# Side-chain swaps in a minibinder against a Streptacidiphilus helix-turn-helix protein

The target is a helix-turn-helix domain-containing protein from a species of Streptacidiphilus.

Target sequence: MRGQLPRTESSPRARYAAAVRQACADGDLPLVRRLFAQASAEVFTLRGLLTREDEIELGRRLTPRYQAGASLLLLAAEIGRSTQYTAKVLRLAGVTIRPAYRPVITVYPVDLDELRRRYEAGASVSGLARRIHYCRESTRKYLLRAGTELRPRPARTPLPSAGDVVDSG

The site is mostly helical. One target helix presents Leu29, Arg33, Phe36, Ala39, Ser40, Val43 and Phe44, and a neighboring stretch runs from Arg13 to Arg21. The binder, a 79-residue minibinder, meets this surface with three helices.

Starting binder: SVFQELSRFLNWLGSRAEELLREGKLRSLEEIAEFARREFRSFKRSVAGEASEGEMREIRRKFRIFAALVFDVEVPEDE

A model of the two together, with the target as the first chain:
């Protein structure tokens, strides 16, 4: 098949279409389906800024952190993209995405403004953690993301803190 | 929104294409492309009552990009 006339063939779109054609020729139907899903995600970004190789490399860079337990939400925030996009690049790198057992909370598990308001109104970190179904450590991280100034912790449960321990008055 | 409907449609195309290939009802990427273009015409009709003219133009643009990515075809702008 190399009897074709020379042409410009390094475009990200042309390489992607060649991969789909190869997957069809190989009879790799799960790969065909994955490539359709990835193309769908790409058209909704409207970026065209990353090549497919760039996205595979990004997914490879995220893989160790994801396999060590980092959530899609955390990784997405770090790269400034959606959780859907973050899952896409991890799949491009060959990672199987862990099941989401609490889908009602994975989109955005808590209203950060409401979480902050409840905390500032007196709610404990432990009480909020039970309400949102996260551990205290994650709950503290969400409060800090919301810009909350955390109260001093009891001496019995020493945890790392941001060092901003103020008694709001 | 019509873009959430489009997203579901494109993901459905991938699943349906896999099924049709497995069942032997479609045998080539070209046949899948023709199937996809036919289904897209039906999709456009299904959202025509709720999509603005600008939204419909963007829906067509997104499908053209999708078709270029997975089928290596240029879909005319008015389709």
């Amino acid at each position: 098949m190399r009897g074709q006339l020379p042409r410009t063939e390094s475009s990200p779109r042309a390489r992607y279409a060649a991969a789909v054609r190869q997957a069809c020729a190989d009879g790799d139907l799960p790969l065909v389906r994955r490539l359709f899903a990835q193309a769908s995600a790409e058209v909704f970004t409207l970026r065209g800024l990353l090549t497919r190789e760039d996205e595979i490399e990004l997914g490879r860079r995220l893989t160790p952190r994801y396999q060590a337990g980092a959530s899609l939400l955390l990784l997405a925030a770090e790269i400034g993209r959606s959780t859907q996009y973050t899952a896409k690049v991890l799949r491009l790198a060959g990672v199987t995405i862990r099941p989401a057992y609490r889908p009602v909370i994975t989109v955005y598990p808590v209203d950060l403004d409401e979480l902050r308001r409840r905390y500032e109104a007196g709610a404990s970190v432990s009480g909020l953690a039970r309400r949102i179904h996260y551990c205290r450590e994650s709950t503290r991280k969400y409060l800090l993301r919301a810009g909350t100034e955390l109260r001093p912790r009891p001496a019995r449960t020493p945890l790392p803190s941001a060092g901003d321990v103020v008694d709001s008055g | 929104s019509v873009f959430q409907e489009l997203s579901r449609f494109l993901n459905w195309l991938g699943s349906r294409a896999e099924e049709l290939l497995r069942e032997g009802k479609l045998r080539s990427l070209e046949e899948i492309a023709e199937f996809a273009r036919r289904e897209f015409r039906s999709f456009k009709r299904s959202v025509a009552g709720e999509a603005s003219e600008g939204e419909m133009r963007e829906i067509r643009r997104k499908f053209r990009i999708f078709a270029a990515l997975v089928f290596d075809v240029e879909v005319p702008e008015d389709e």

All structures and binding effects described here are computed, and none has been measured. Each mutant is made from the running best and compared with it.

## 1. E18I

Binder Glu18, in helix 1, lies against target Leu29 and forms a salt bridge with target Arg33. The E18I mutant is predicted to bind far worse. Isoleucine touches target Val32 and Arg33 without the bridge, and contacts elsewhere with target Val20, Phe36 and Val43 are lost. A shorter, β-branched side chain may seat the helix poorly.

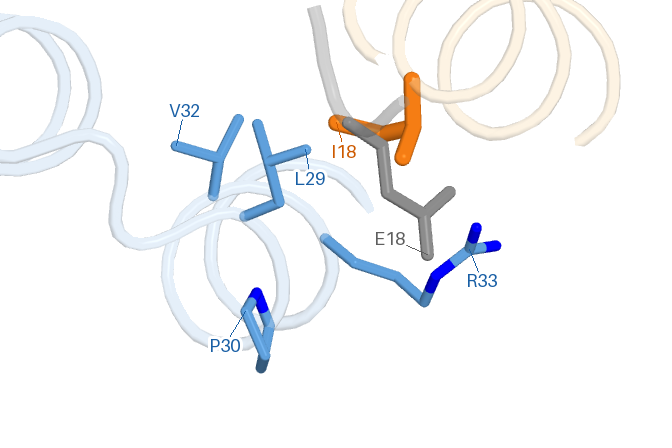
E18I beside target Leu29, Val32 and Arg33, with the old side chain gray, the new one orange and target residues blue. In every panel, a dashed line is a polar contact in that particular model; the text follows the consensus of the predictions, so the two can differ.

## 2. V70L

Binder Val70, in helix 3, rests on target Phe36. Relative to the running best, V70L improves predicted binding. Leucine reaches target Tyr16, Leu35, Phe36 and Ala39, probably filling a hydrophobic hollow more completely. The pose shifts: binder Leu13 gains target Phe36, and binder Leu21 gains target Cys24 and Val32, while some packing on target Arg13 and Ala17 is lost. V70L is carried forward.

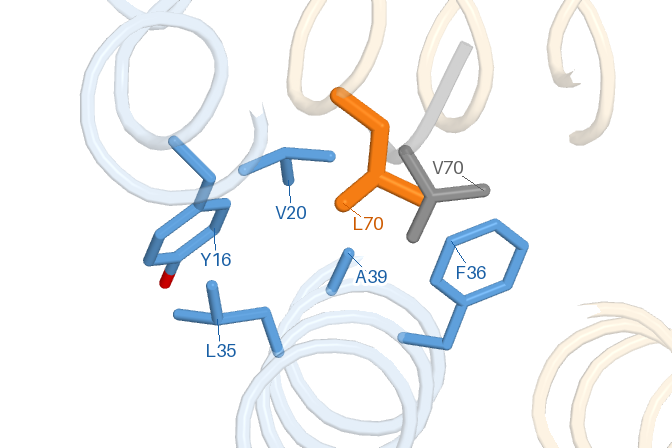
V70L among target Tyr16, Val20, Leu35, Phe36 and Ala39.

## 3. N11P

Binder Asn11, in helix 1, only grazes target Ala37 and Ser40. For N11P, the computed verdict is neutral. Proline sits against target Ser40. It usually strains a helix, and the contacts do not explain why it is tolerated.

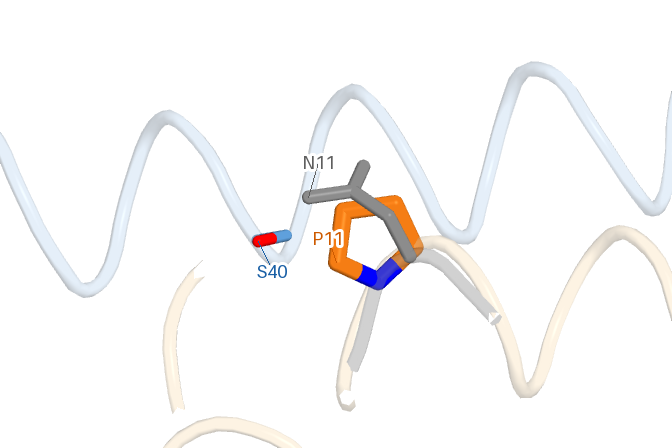
N11P near target Ser40, with the old binder overlaid on the new pose.

## 4. S15A

Binder Ser15, in helix 1, hydrogen-bonds to target Arg33. Under S15A, modelled affinity barely moves. Alanine keeps touching the arginine without the bond, suggesting that the bond contributes little.

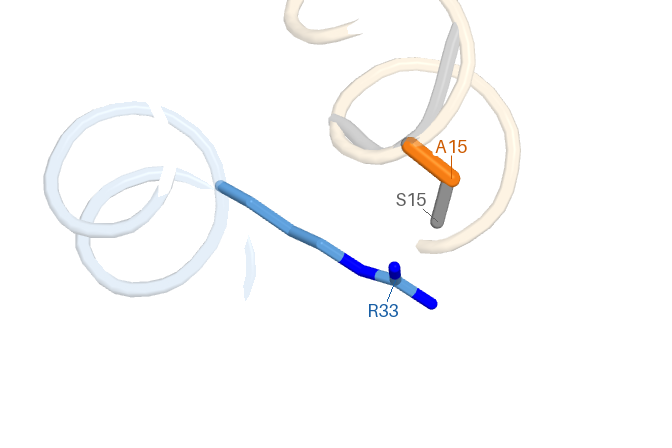
S15A near target Arg33, with the old binder overlaid on the new pose.

## 5. S15W

This swap replaces binder Ser15, the hydrogen-bond partner of target Arg33, with a bulky indole. Predicted binding holds. Tryptophan lies against the arginine and binder Glu18 gains target Pro30, so there seems to be room for bulk but little reward.

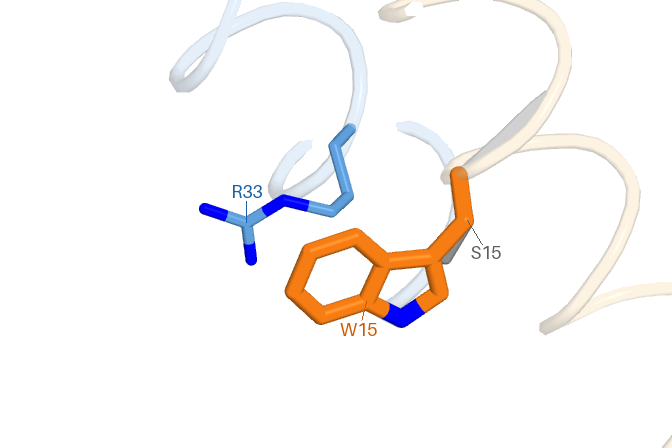
S15W near target Arg33, with the old binder overlaid on the new pose.

## 6. S7H

Binder Ser7, in helix 1, touches target Phe44. S7H is predicted to be binding-neutral. Histidine keeps that contact and hydrogen-bonds to target Ser40, a gain perhaps offset by the cost of stripping water from both polar groups.

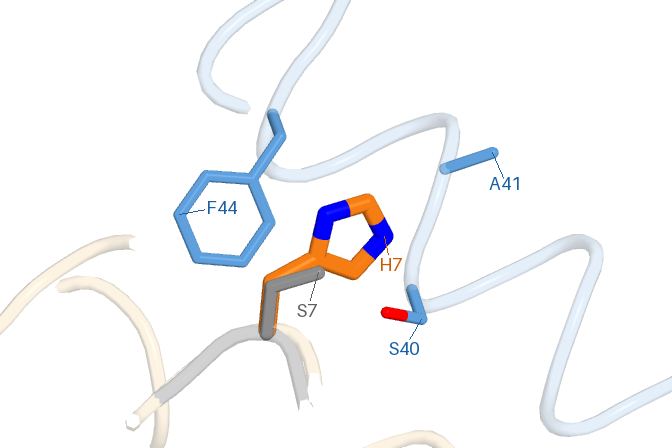
S7H near target Ser40, Ala41 and Phe44, with the old binder overlaid on the new pose.

## 7. S15F

Binder Ser15 trades the hydroxyl that bonds to target Arg33 for a phenyl ring. The mutant is expected to bind about as well as the running best. Phenylalanine rests on the arginine and the pose shifts, but side-chain size appears to matter little here.

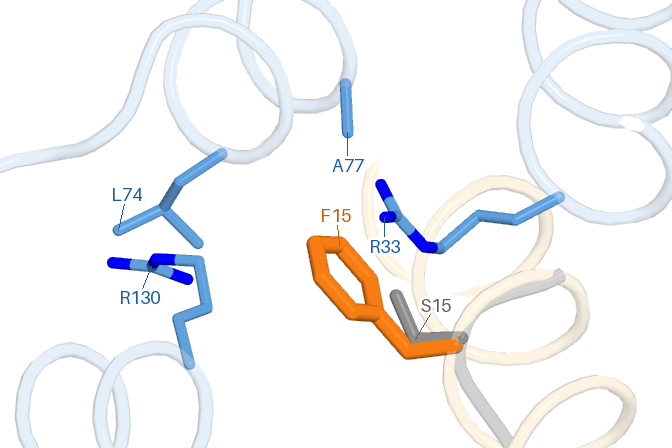
S15F with target Arg33, Leu74, Ala77 and Arg130, the old binder overlaid on the new pose.

## 8. E18M

In the running best, binder Glu18 contacts target Leu29 and Arg33 without a salt bridge. E18M does essentially nothing to predicted binding. Methionine keeps both contacts, and binder Leu10 gains target Phe44. Length and flexibility seem to count for more than charge.

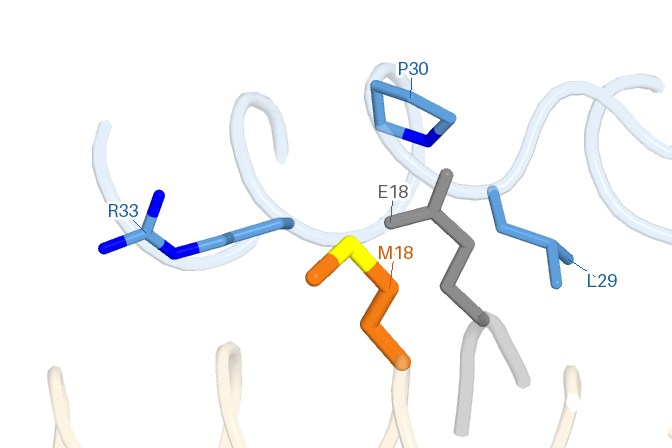
E18M beside target Leu29, Pro30 and Arg33.

## 9. F71I

Binder Phe71, in helix 3, leans on target Phe36. For F71I, the computed verdict is unfavorable. Isoleucine loses that contact and only brushes target Ala17, probably because it lacks the reach and flat face of the ring.

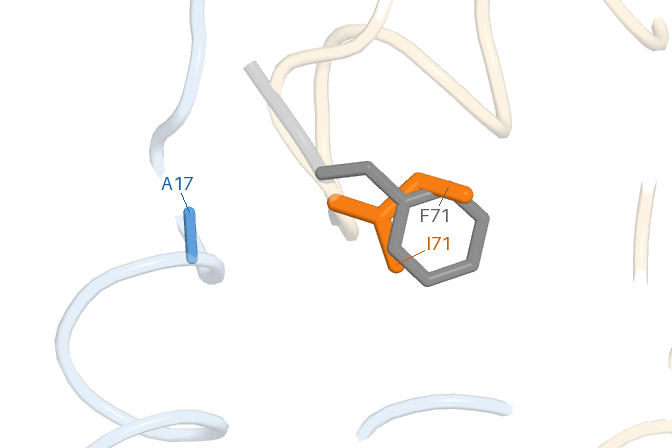
F71I near target Ala17, with the old binder overlaid on the new pose.

## 10. L69Q

Binder Leu69, in helix 3, touches target Pro12, Tyr16, Ala39 and Glu42, and shares backbone hydrogen bonds with target Arg15 and Tyr16. Under L69Q, predicted affinity stays about level. In a shifted pose, glutamine keeps target Tyr16, hydrogen-bonds to target Glu42 and pairs its backbone with target Tyr16 and Ala17. Binder Lys62 also bonds to the backbone of target Val43. These polar contacts may offset the lost packing.

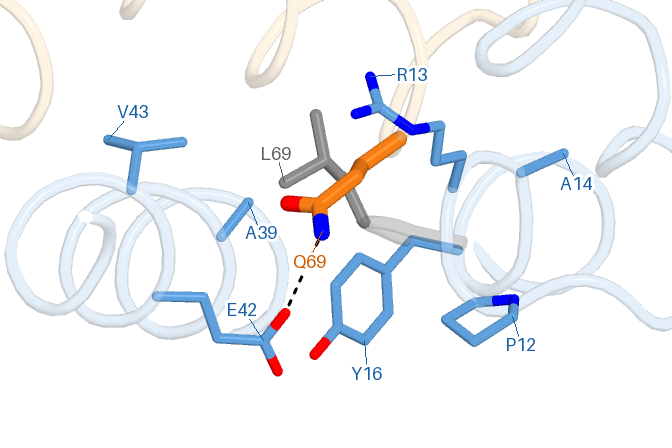
L69Q among target Pro12, Tyr16, Ala39 and Glu42.

## 11. E18G

This swap removes the side chain that binder Glu18 lays against target Leu29 and Arg33. Predicted binding worsens. Glycine hardly reaches target Leu29, and both the lost packing and its low helix propensity are plausible causes.

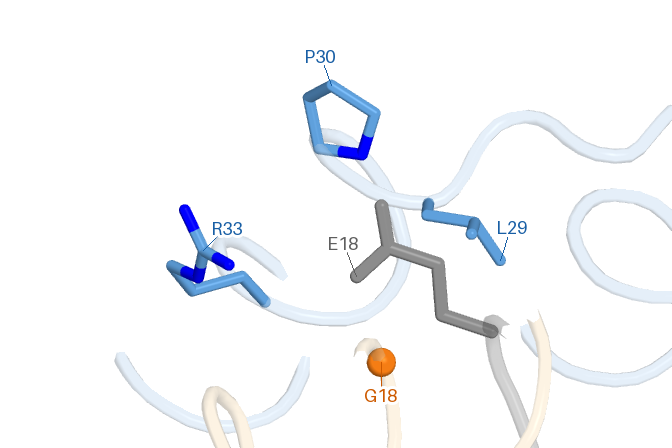
E18G beside target Leu29, Pro30 and Arg33.

## 12. E18D

Binder Glu18, which spans target Leu29 and Arg33, keeps its charge but loses one methylene. E18D is predicted to hinder binding severely. The mutant has no reliable placement on the target, so its contacts cannot be read. Charge alone apparently cannot replace reach, and aspartate also suits helices less well.

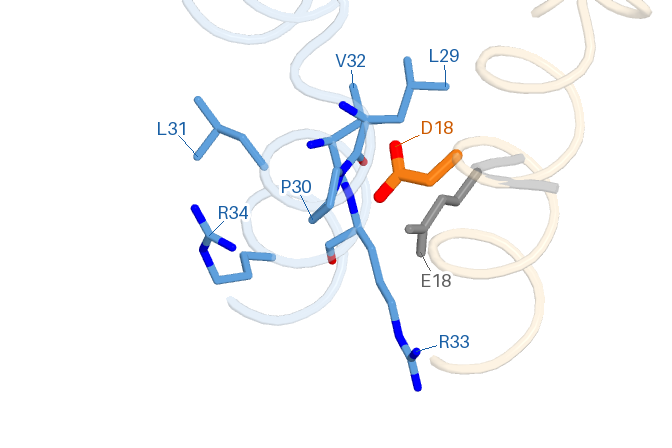
E18D overlaid on the earlier pose, near target Leu29, Val32 and Arg33.

## 13. E30F

Binder Glu30, in helix 2, forms a salt bridge with target Arg21. The E30F mutant is modelled to bind much as before. Phenylalanine makes no consistent target contact, which suggests that the bridge is dispensable.

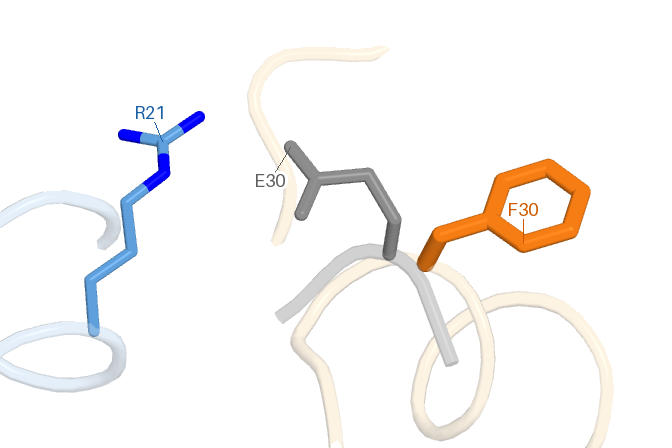
E30F near target Arg21.

## 14. R22L

Binder Arg22, in helix 1, just skims target Leu29. R22L has essentially no effect on computed binding. The new leucine settles against that residue, but the contact may be too peripheral to matter.

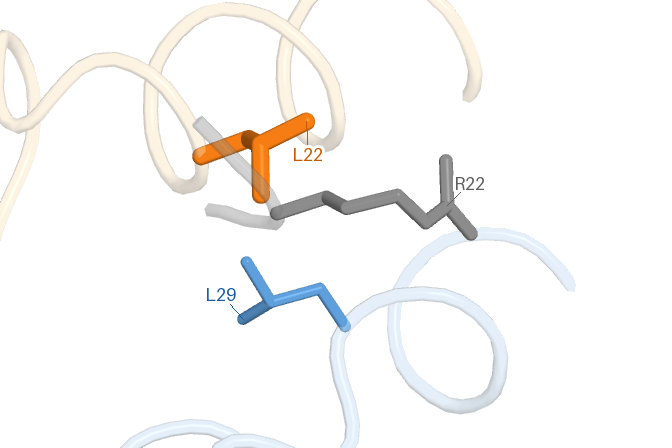
R22L beside target Leu29.

## 15. L10R

Binder Leu10, in helix 1, sits against target Ser40. For L10R, the predicted verdict is strongly unfavorable. No trustworthy pose emerges. A likely cause is a long, charged side chain forced into a close-packed, largely nonpolar part of the interface.

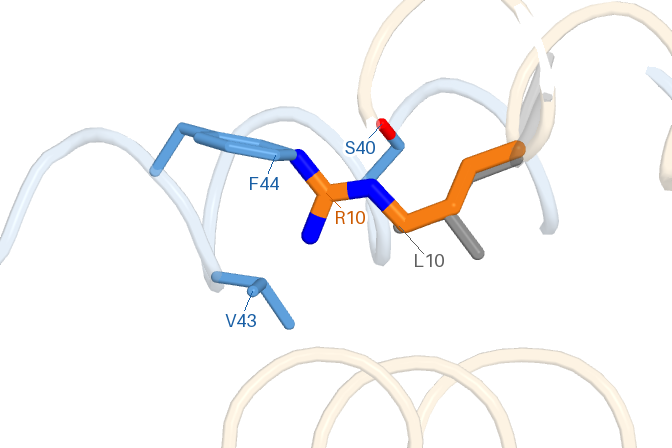
L10R overlaid on the earlier pose, near target Ser40, Val43 and Phe44.

## 16. A68Q

Binder Ala68, in helix 3, shares a backbone hydrogen bond with target Ala14. Under A68Q, expected affinity hardly changes. The bond persists, and binder Glu74 gains a salt bridge with target Arg13, perhaps too exposed to add much.

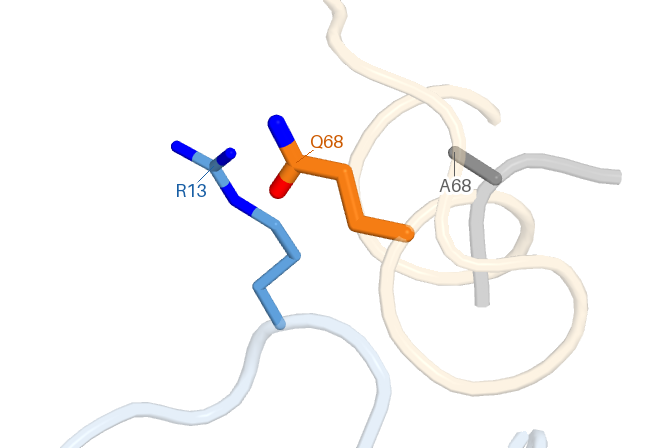
A68Q near target Arg13.

## 17. A68V

Binder Ala68, backbone-bonded to target Ala14, now takes a small, branched, nonpolar side chain. Predicted binding improves. Valine packs against target Arg13 in place of that bond, and binder Ala17 gains target Phe36. Binder Leu69 loses target Pro12, and binder Asp72 loses its salt bridge with target Arg13. The new packing plausibly outweighs these losses. A68V is carried forward alongside V70L.

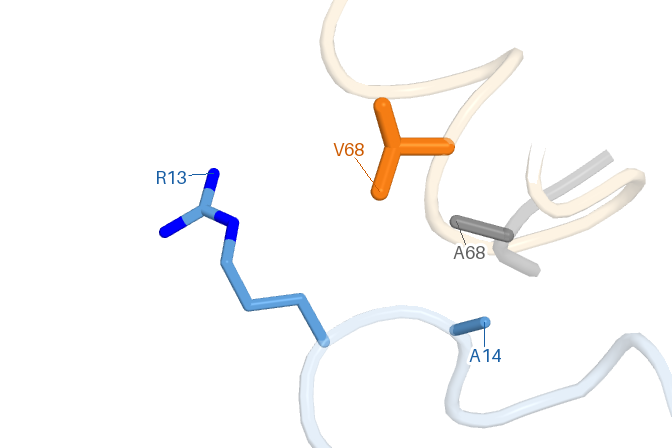
A68V beside target Arg13 and Ala14.

## 18. K62Q

Binder Lys62, in helix 3, lies across target Val43 and Phe44. K62Q is predicted to hinder binding. Glutamine keeps only target Val43, and binder Leu70 loses target Tyr16. Lysine's longer hydrocarbon stem probably covers this nonpolar patch better.

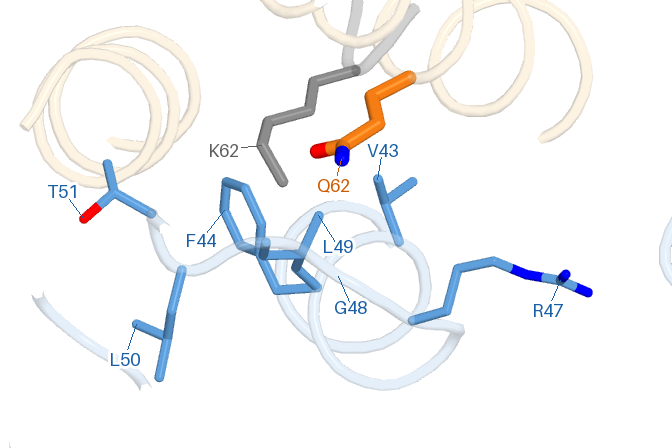
K62Q near target Val43, Phe44, Leu49 and Leu50.

## The resulting design and what the target wants

The overall best design carries V70L and A68V, and is predicted to bind far better than the start, with a confidently modelled interface.

Final binder: SVFQELSRFLNWLGSRAEELLREGKLRSLEEIAEFARREFRSFKRSVAGEASEGEMREIRRKFRIFAVLLFDVEVPEDE

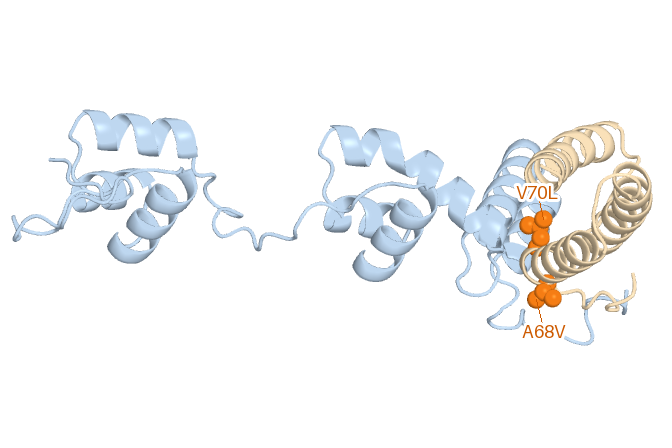
The final complex, with the target pale blue, the binder pale orange and the side chains from V70L and A68V as orange spheres.

The predictions favor a hydrophobic cluster around target Phe36, formed by binder Leu13, Ala17, Ile32, Phe66, Leu70 and Phe71. Within it, they prefer leucine to valine at position 70 and phenylalanine to isoleucine at 71. The other members are not varied here. Nearby, the predictions favor valine at binder position 68, against target Arg13, while position 69 keeps backbone hydrogen bonds with either leucine or glutamine.

At the two ends of the target helix, the predictions favor long, flexible side chains: glutamate or methionine at binder position 18, over target Leu29 and Arg33, and lysine at 62, over target Val43 and Phe44. In between, they favor keeping binder Leu10 against target Ser40.

They argue against arginine at binder position 10, short or β-branched residues at 18, and glutamine at 62. The swaps tried at binder positions 7, 11, 15, 22 and 30 leave predicted binding about the same, so an extra contact or hydrogen bond is not in itself a sign of a better design.